# Minibinder design against a Pseudomonadota sulfurtransferase

Target sulfurtransferase, possibly a single domain of the protein: MAALDSVDRTANGYLENINDWNEEIAAEIFAEESIDPTEEHWDTVRYVRQEVLDGNEPNERSIMKAMGKKWGRKVSSKEMYEMFPGMPSKQGLKIGGCPQSTRKGGY

Starting minibinder, 78 residues: SYPIMQAIRGFLDALYRRVSAYFRRQGITRRELRGFFEYVLDLLIDDYKDELTRAQQREIHRRLMIRIDELVDDFFSQ

In silico complex, binder last:
Amino acid sequence: MAALDSVDRTANGYLENINDWNEEIAAEIFAEESIDPTEEHWDTVRYVRQEVLDGNEPNERSIMKAMGKKWGRKVSSKEMYEMFPGMPSKQGLKIGGCPQSTRKGGY
Amino acid sequence: SYPIMQAIRGFLDALYRRVSAYFRRQGITRRELRGFFEYVLDLLIDDYKDELTRAQQREIHRRLMIRIDELVDDFFSQ
Repeated sequence: MAALDSVDRTANGYLENINDWNEEIAAEIFAEESIDPTEEHWDTVRYVRQEVLDGNEPNERSIMKAMGKKWGRKVSSKEMYEMFPGMPSKQGLKIGGCPQSTRKGGY
Repeated sequence: SYPIMQAIRGFLDALYRRVSAYFRRQGITRRELRGFFEYVLDLLIDDYKDELTRAQQREIHRRLMIRIDELVDDFFSQ
């Protein structure tokens, strides 16, 4: 029985309760998103989640800037979309157990 | 600018292959899919802005919007 089966989610796969999140839940969402996560994926998701817990909603530019600072290099849009093909800000929220964005798709 | 354009084109083609099944499961509309690729195109051009004139950026955008329309048409033809 998967841990993800024991928590409530929206029709689009976002956690209903932000505090249901843990590493096992996130790993299962990564798998649903067809991502085999590296430590850099985890860094990104943890950053996005912490920003939401702090009352912010990071956009793709802020994600790239924060990860660039953490990894000590410039992070391009190309790298972020290689890591998160379904849009880094959107997938970061979903895998991070955060509410779906109210921004118009970020597209 | 031709090498940059070809690099961006190749990335868009590869991205299309990676996201097609994902977006089909979500029921994405034509307008939404086109908007997604145009947004990514704008971000990719911005990654190269220090190597491109504004005229070159506009030309790359124009040419690759044609390719994006082809990818969108392909998506909804399947």

The site includes the target's helical Ser77, Lys78, Tyr81 and Glu82 and its loop from Pro85 to Met87. The binder's first helix lies across target Glu82 and Pro85, while its second runs past target Glu60, Tyr81 and Ser77. Every effect described is computed from a predicted structure of the complex, with nothing measured. Residues not identified as the target's belong to the binder.

## 1. D47T

D47T comes out far behind the starting design in the prediction. Asp47, on the second helix, rests against target Ser76 and Ser77 and hydrogen-bonds to the latter's backbone. With threonine there is no reliable binding arrangement, perhaps because a neutral, branched side chain cannot replace that carboxylate.

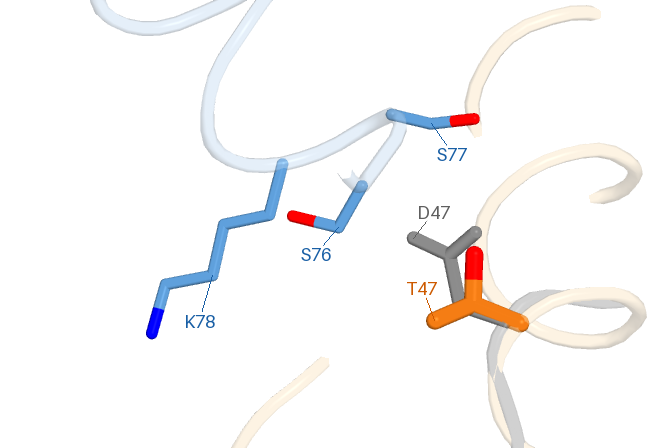
D47T overlaid on the earlier pose, with the old side chain gray, the new one orange, and target Ser76, Ser77 and Lys78 blue. These views use one predicted model apiece and draw its polar contacts as dashes; the description keeps to bonds found in a majority of the models.

## 2. D47L

With D47L, predicted affinity decreases sharply, and the binder's placement becomes uncertain. Leucine resembles aspartate in shape, but its side chain cannot accept a hydrogen bond from the backbone of target Ser77.

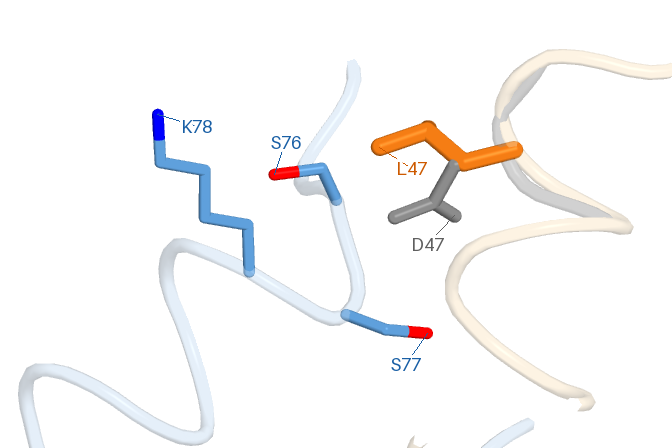
D47L superimposed on the earlier pose, beside target Ser76, Ser77 and Lys78.

## 3. A14Y

A14Y gives a far better predicted binder and becomes the current lead. Ala14, on the first helix, has no consistent target contact, and tyrosine only grazes target Glu82. Arg18 meanwhile loses its hydrogen bond to that residue's backbone. These contacts do not explain so large a gain.

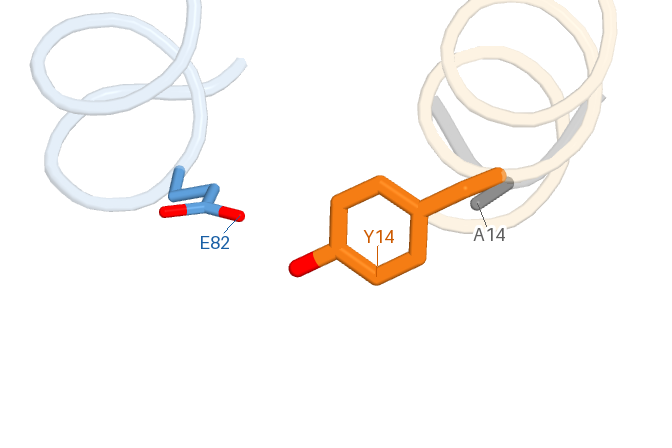
A14Y beside target Glu82.

## 4. E32R + D47N

Predicted binding is greatly reduced by E32R + D47N, with no dependable pose. In the current lead, Glu32 on the second helix brushes target Tyr107, while Asp47 hydrogen-bonds to the target's Ser77 side chain and Ser77 and Lys78 backbone. Losing the negative charge at the start of that target helix may be costly, although the charge reversal at 32 could also contribute.

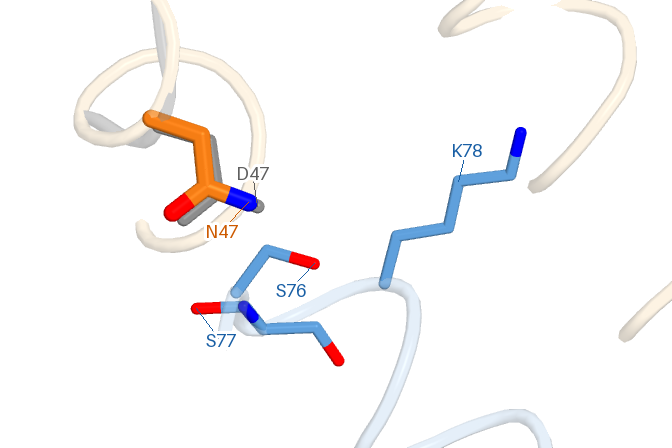
D47N laid over the earlier pose, with target Ser76, Ser77 and Lys78.

## 5. L15G

The modelled interface deteriorates badly with L15G. Leu15, on the first helix, nestles against target Tyr81 and Pro85, whereas glycine scarcely reaches the tyrosine. Tyr22 also loses its hydrogen bond to target Glu33, and Leu43 its contact with target Tyr81. Glycine probably leaves a hydrophobic gap and may loosen the helix.

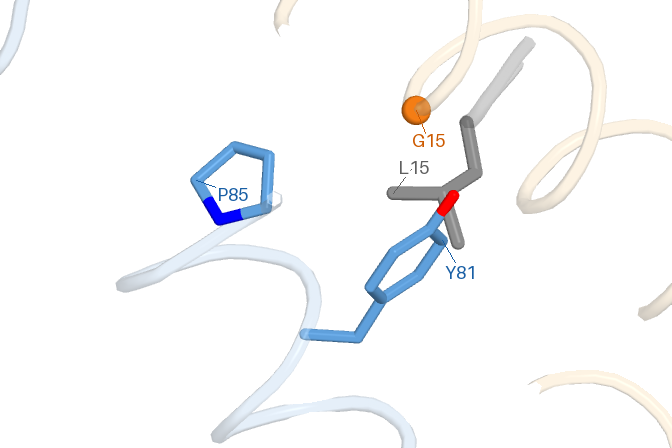
L15G with target Tyr81 and Pro85.

## 6. L44E

L44E makes a much poorer predicted binder. Leu44, on the second helix, lies against target Lys78, and the glutamate variant cannot be placed with confidence. Although opposite charges can pair, the lysine's hydrocarbon stem may be what this position needs to cover.

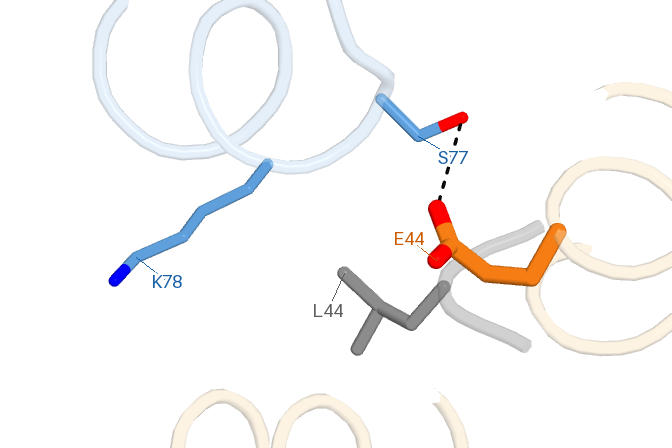
L44E near target Ser77 and Lys78.

## 7. F11Y

F11Y falls far behind the current lead in the prediction. Phe11, on the first helix, contacts target Lys78, Tyr81 and Glu82, but Tyr11 keeps only the lysine. Tyr14 and Arg18 gain hydrogen bonds to target Glu82, while Asp47 loses its packing against target Ser76 and Ser77. The added hydroxyl seems to disturb a close, nonpolar fit.

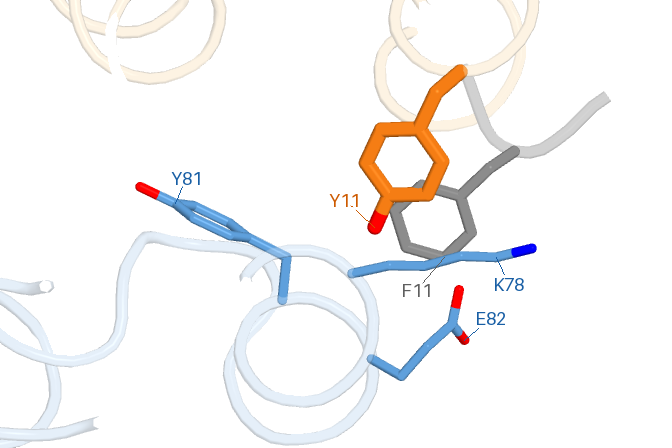
F11Y with target Lys78, Tyr81 and Glu82.

## 8. F11S + E32D

Predicted affinity decreases steeply for F11S + E32D. Ser11 touches and hydrogen-bonds to target Tyr81 but gives up target Lys78 and Glu82, and Asp32 loses the faint contact with target Tyr107. The missing phenyl ring is a plausible cause, though the two mutations are not separated.

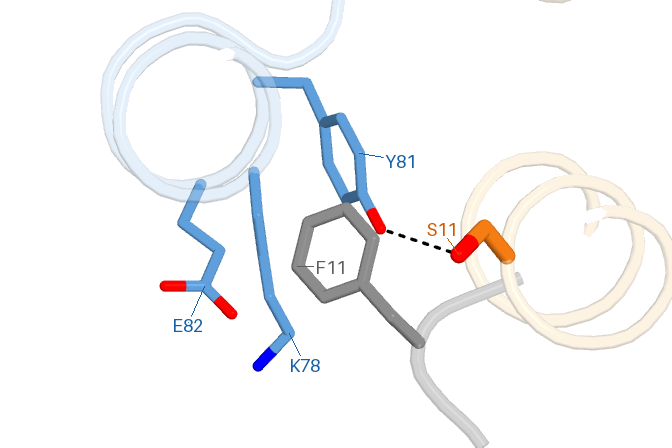
F11S beside target Lys78, Tyr81 and Glu82.

## 9. F11D

F11D leaves predicted binding much reduced. Aspartate holds none of phenylalanine's contacts, Leu15 leaves target Pro85, and Phe36 leaves target Tyr81. A short acid likely suits this patch poorly, particularly near the target's acidic Glu82.

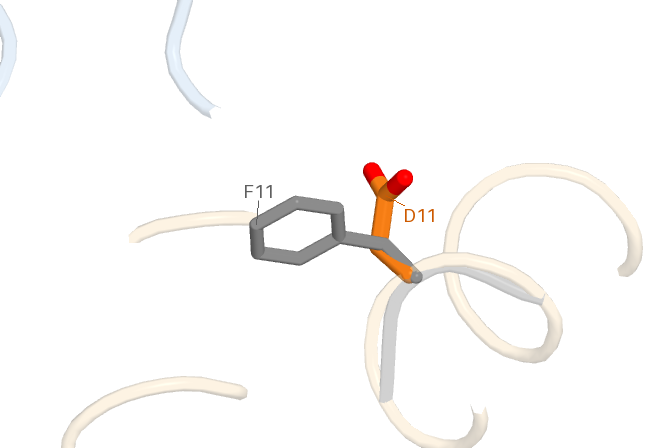
F11D with the earlier binder laid onto the new pose and no target residue near enough to draw.

## 10. F11Q

F11Q is a far poorer predicted binder than the current lead. Glutamine retains only target Lys78, and Phe36 again loses target Tyr81. Taken together, these polar replacements suggest that position 11 needs a broad, nonpolar face.

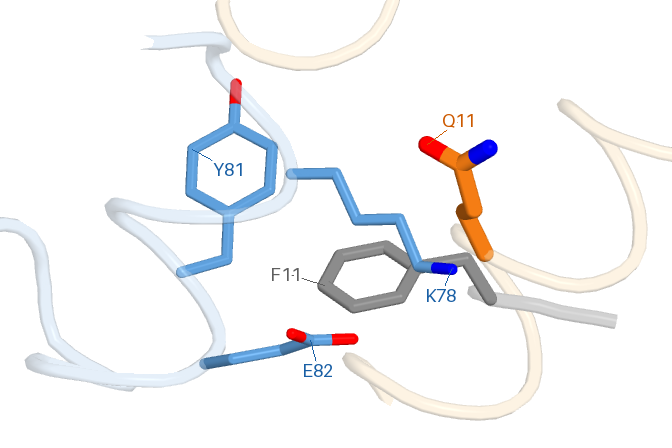
F11Q alongside target Lys78, Tyr81 and Glu82.

## 11. E32Y + Y39W

With E32Y + Y39W, the modelled interface deteriorates severely. Tyr32 swaps a light touch on target Tyr107 for a hydrogen bond to target Lys90. Further along the second helix, Trp39 keeps target Tyr107 and hydrogen-bonds to target Glu60 and Tyr81, but loses Tyr39's packing against target Glu60 and Met87. Extra hydrogen bonds do not ensure a gain, and the contacts leave the cause unclear.

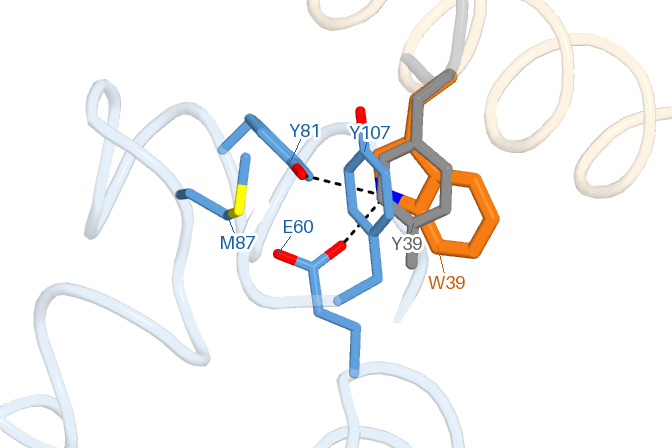
Y39W among target Glu60, Tyr81, Met87 and Tyr107.

## 12. D46E

Predicted affinity increases with D46E, which joins A14Y in the current lead. Asp46, on the second helix, has no stable partner on the target, whereas Glu46 forms a salt bridge with target Arg61. Leu43 also gains contact with that arginine. The extra methylene probably brings the charge within reach.

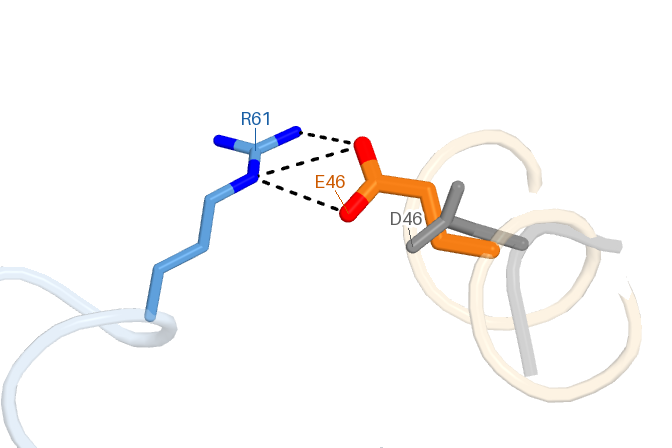
D46E next to target Arg61.

## 13. L43F

L43F comes out behind in the prediction. Leu43, on the second helix, fits among target Glu60, Arg61, Ser77 and Tyr81. Phenylalanine keeps the first two and the backbone-mediated hydrogen bond to the serine, but no longer packs against the last two. A rigid ring may match this space less well.

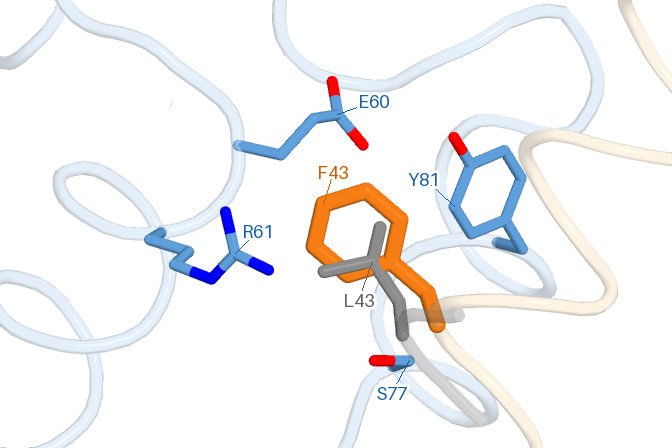
L43F amid target Glu60, Arg61, Ser77 and Tyr81.

## 14. D47L

Applied to the current lead, D47L again greatly reduces predicted binding. Leucine cannot make aspartate's hydrogen bonds to target Ser77 and Lys78, and no trustworthy pose emerges. Tyr14 and Glu46 evidently do not compensate.

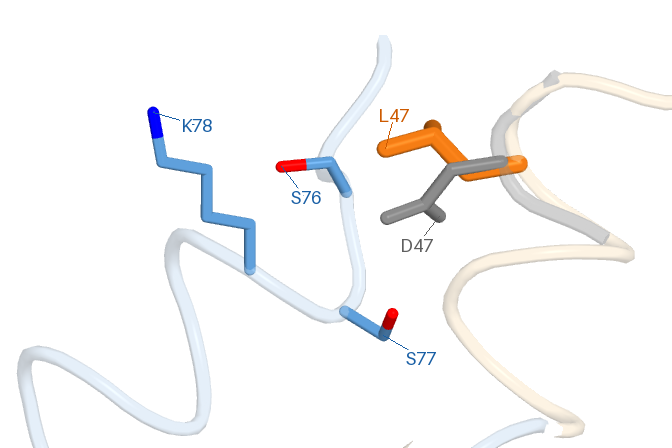
D47L placed on the preceding lead's pose, with target Ser76, Ser77 and Lys78.

## 15. I28S

I28S yields a much poorer predicted binder. Neither side chain at this loop position steadily contacts the target, yet Tyr22 loses both its packing and its hydrogen bond with target Glu33. The effect may be indirect, with isoleucine helping to position the binder's helices.

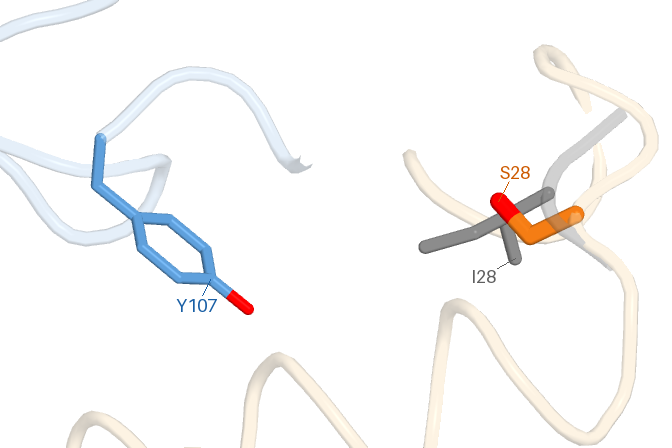
I28S shown with target Tyr107.

## 16. V40D

V40D causes a large decrease in predicted affinity. Val40, on the second helix, sits against target Tyr81, and the aspartate variant has no well-defined docking position. Burying a charge against that ring is probably unfavorable.

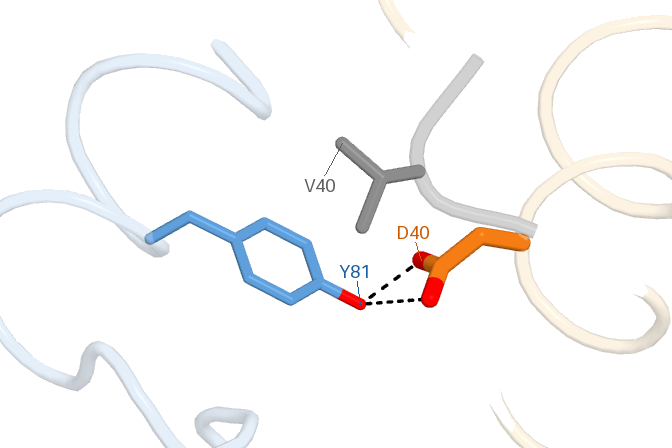
V40D beside target Tyr81.

## 17. E46W

Predicted binding is reduced with E46W. Tryptophan leans on target Arg61 in place of the salt bridge, while Leu43 loses that arginine and its own backbone hydrogen bond to target Ser77. Reach and negative charge both appear useful at position 46.

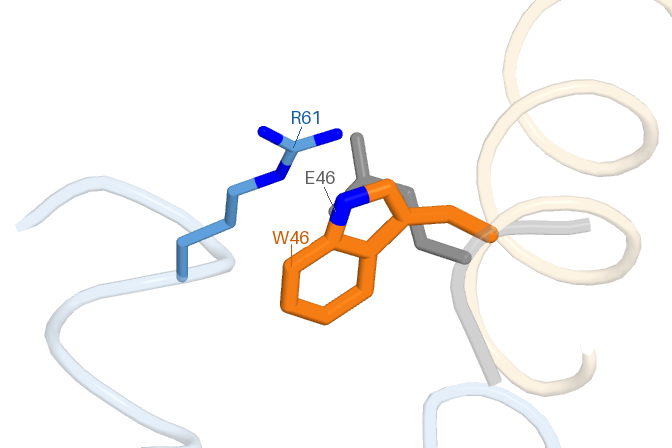
E46W next to target Arg61.

## 18. F23L + Y39N

The modelled interface improves with F23L + Y39N, and both mutations enter the current lead. On the first helix, Phe23 has no consistent target contact, but Leu23 meets target Tyr107, as Tyr22 and Gln26 now do. Asn39 hydrogen-bonds to target Tyr81, giving up Tyr39's bond to target Glu60 and its packing against target Glu60, Met87 and Gly106. Smaller side chains may let target Tyr107 settle against the first helix, but neither mutation can be credited alone.

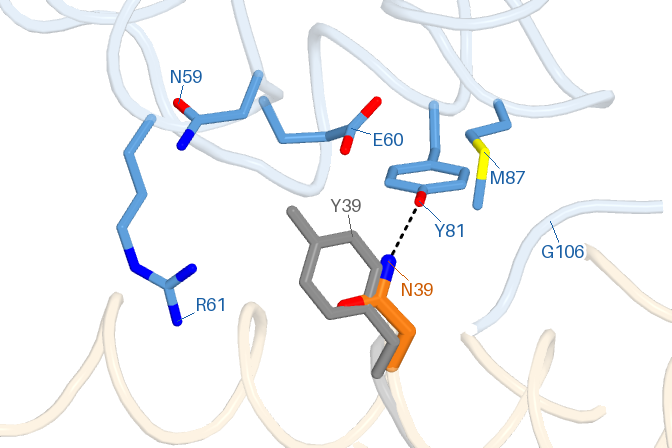
Y39N with target Asn59, Glu60, Arg61, Tyr81, Met87 and Gly106.

## 19. Y22N

Y22N comes out behind the current lead in the prediction. Tyr22, on the first helix, hydrogen-bonds to target Glu33 and lies against target Glu33, Gly86 and Tyr107. Asparagine only skims target Glu32, Glu33 and Ser34, and Arg18 loses its bond to the backbone of target Glu82. The shorter side chain likely cannot span the same surface.

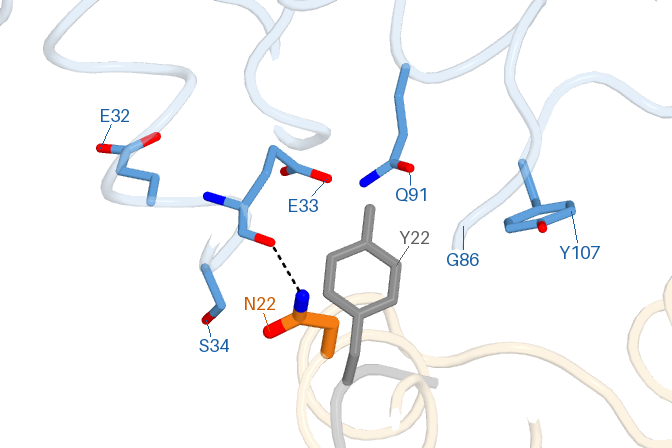
Y22N with target Glu32, Glu33, Ser34, Gly86, Gln91 and Tyr107.

## The final design and what the target favors

The best design carries A14Y + F23L + Y39N + D46E. It is a far better predicted binder than the start, and its interface is modelled with confidence.

Final sequence: SYPIMQAIRGFLDYLYRRVSAYLRRQGITRRELRGFFENVLDLLIEDYKDELTRAQQREIHRRLMIRIDELVDDFFSQ

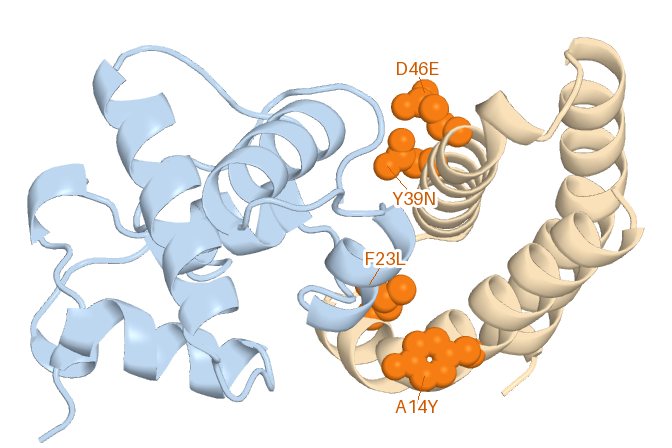
The final complex, with the target pale blue, the binder pale orange and side chains that differ from the start as orange spheres.

The predictions favor a nonpolar core over target Lys78, Tyr81 and Pro85, supplied by Phe11, Leu15, Val40, Leu43 and Leu44, with the untested Val19 and Phe36 alongside. Two acids border it: Asp47 hydrogen-bonds where the target's helix begins at Ser77, and Glu46 reaches target Arg61.

Elsewhere, the predictions favor Tyr22 spanning target Glu33 and Tyr107, and the smaller Leu23 and Asn39 as a pair, facing target Tyr107 and Tyr81 respectively. Tyr14 and Ile28 are also preferred, although direct contacts do not account for their large effects.

The changes to avoid, on this computed evidence, are neutral replacements for Asp47, polar groups or glycine in the core, and aromatic bulk at positions 43 and 46.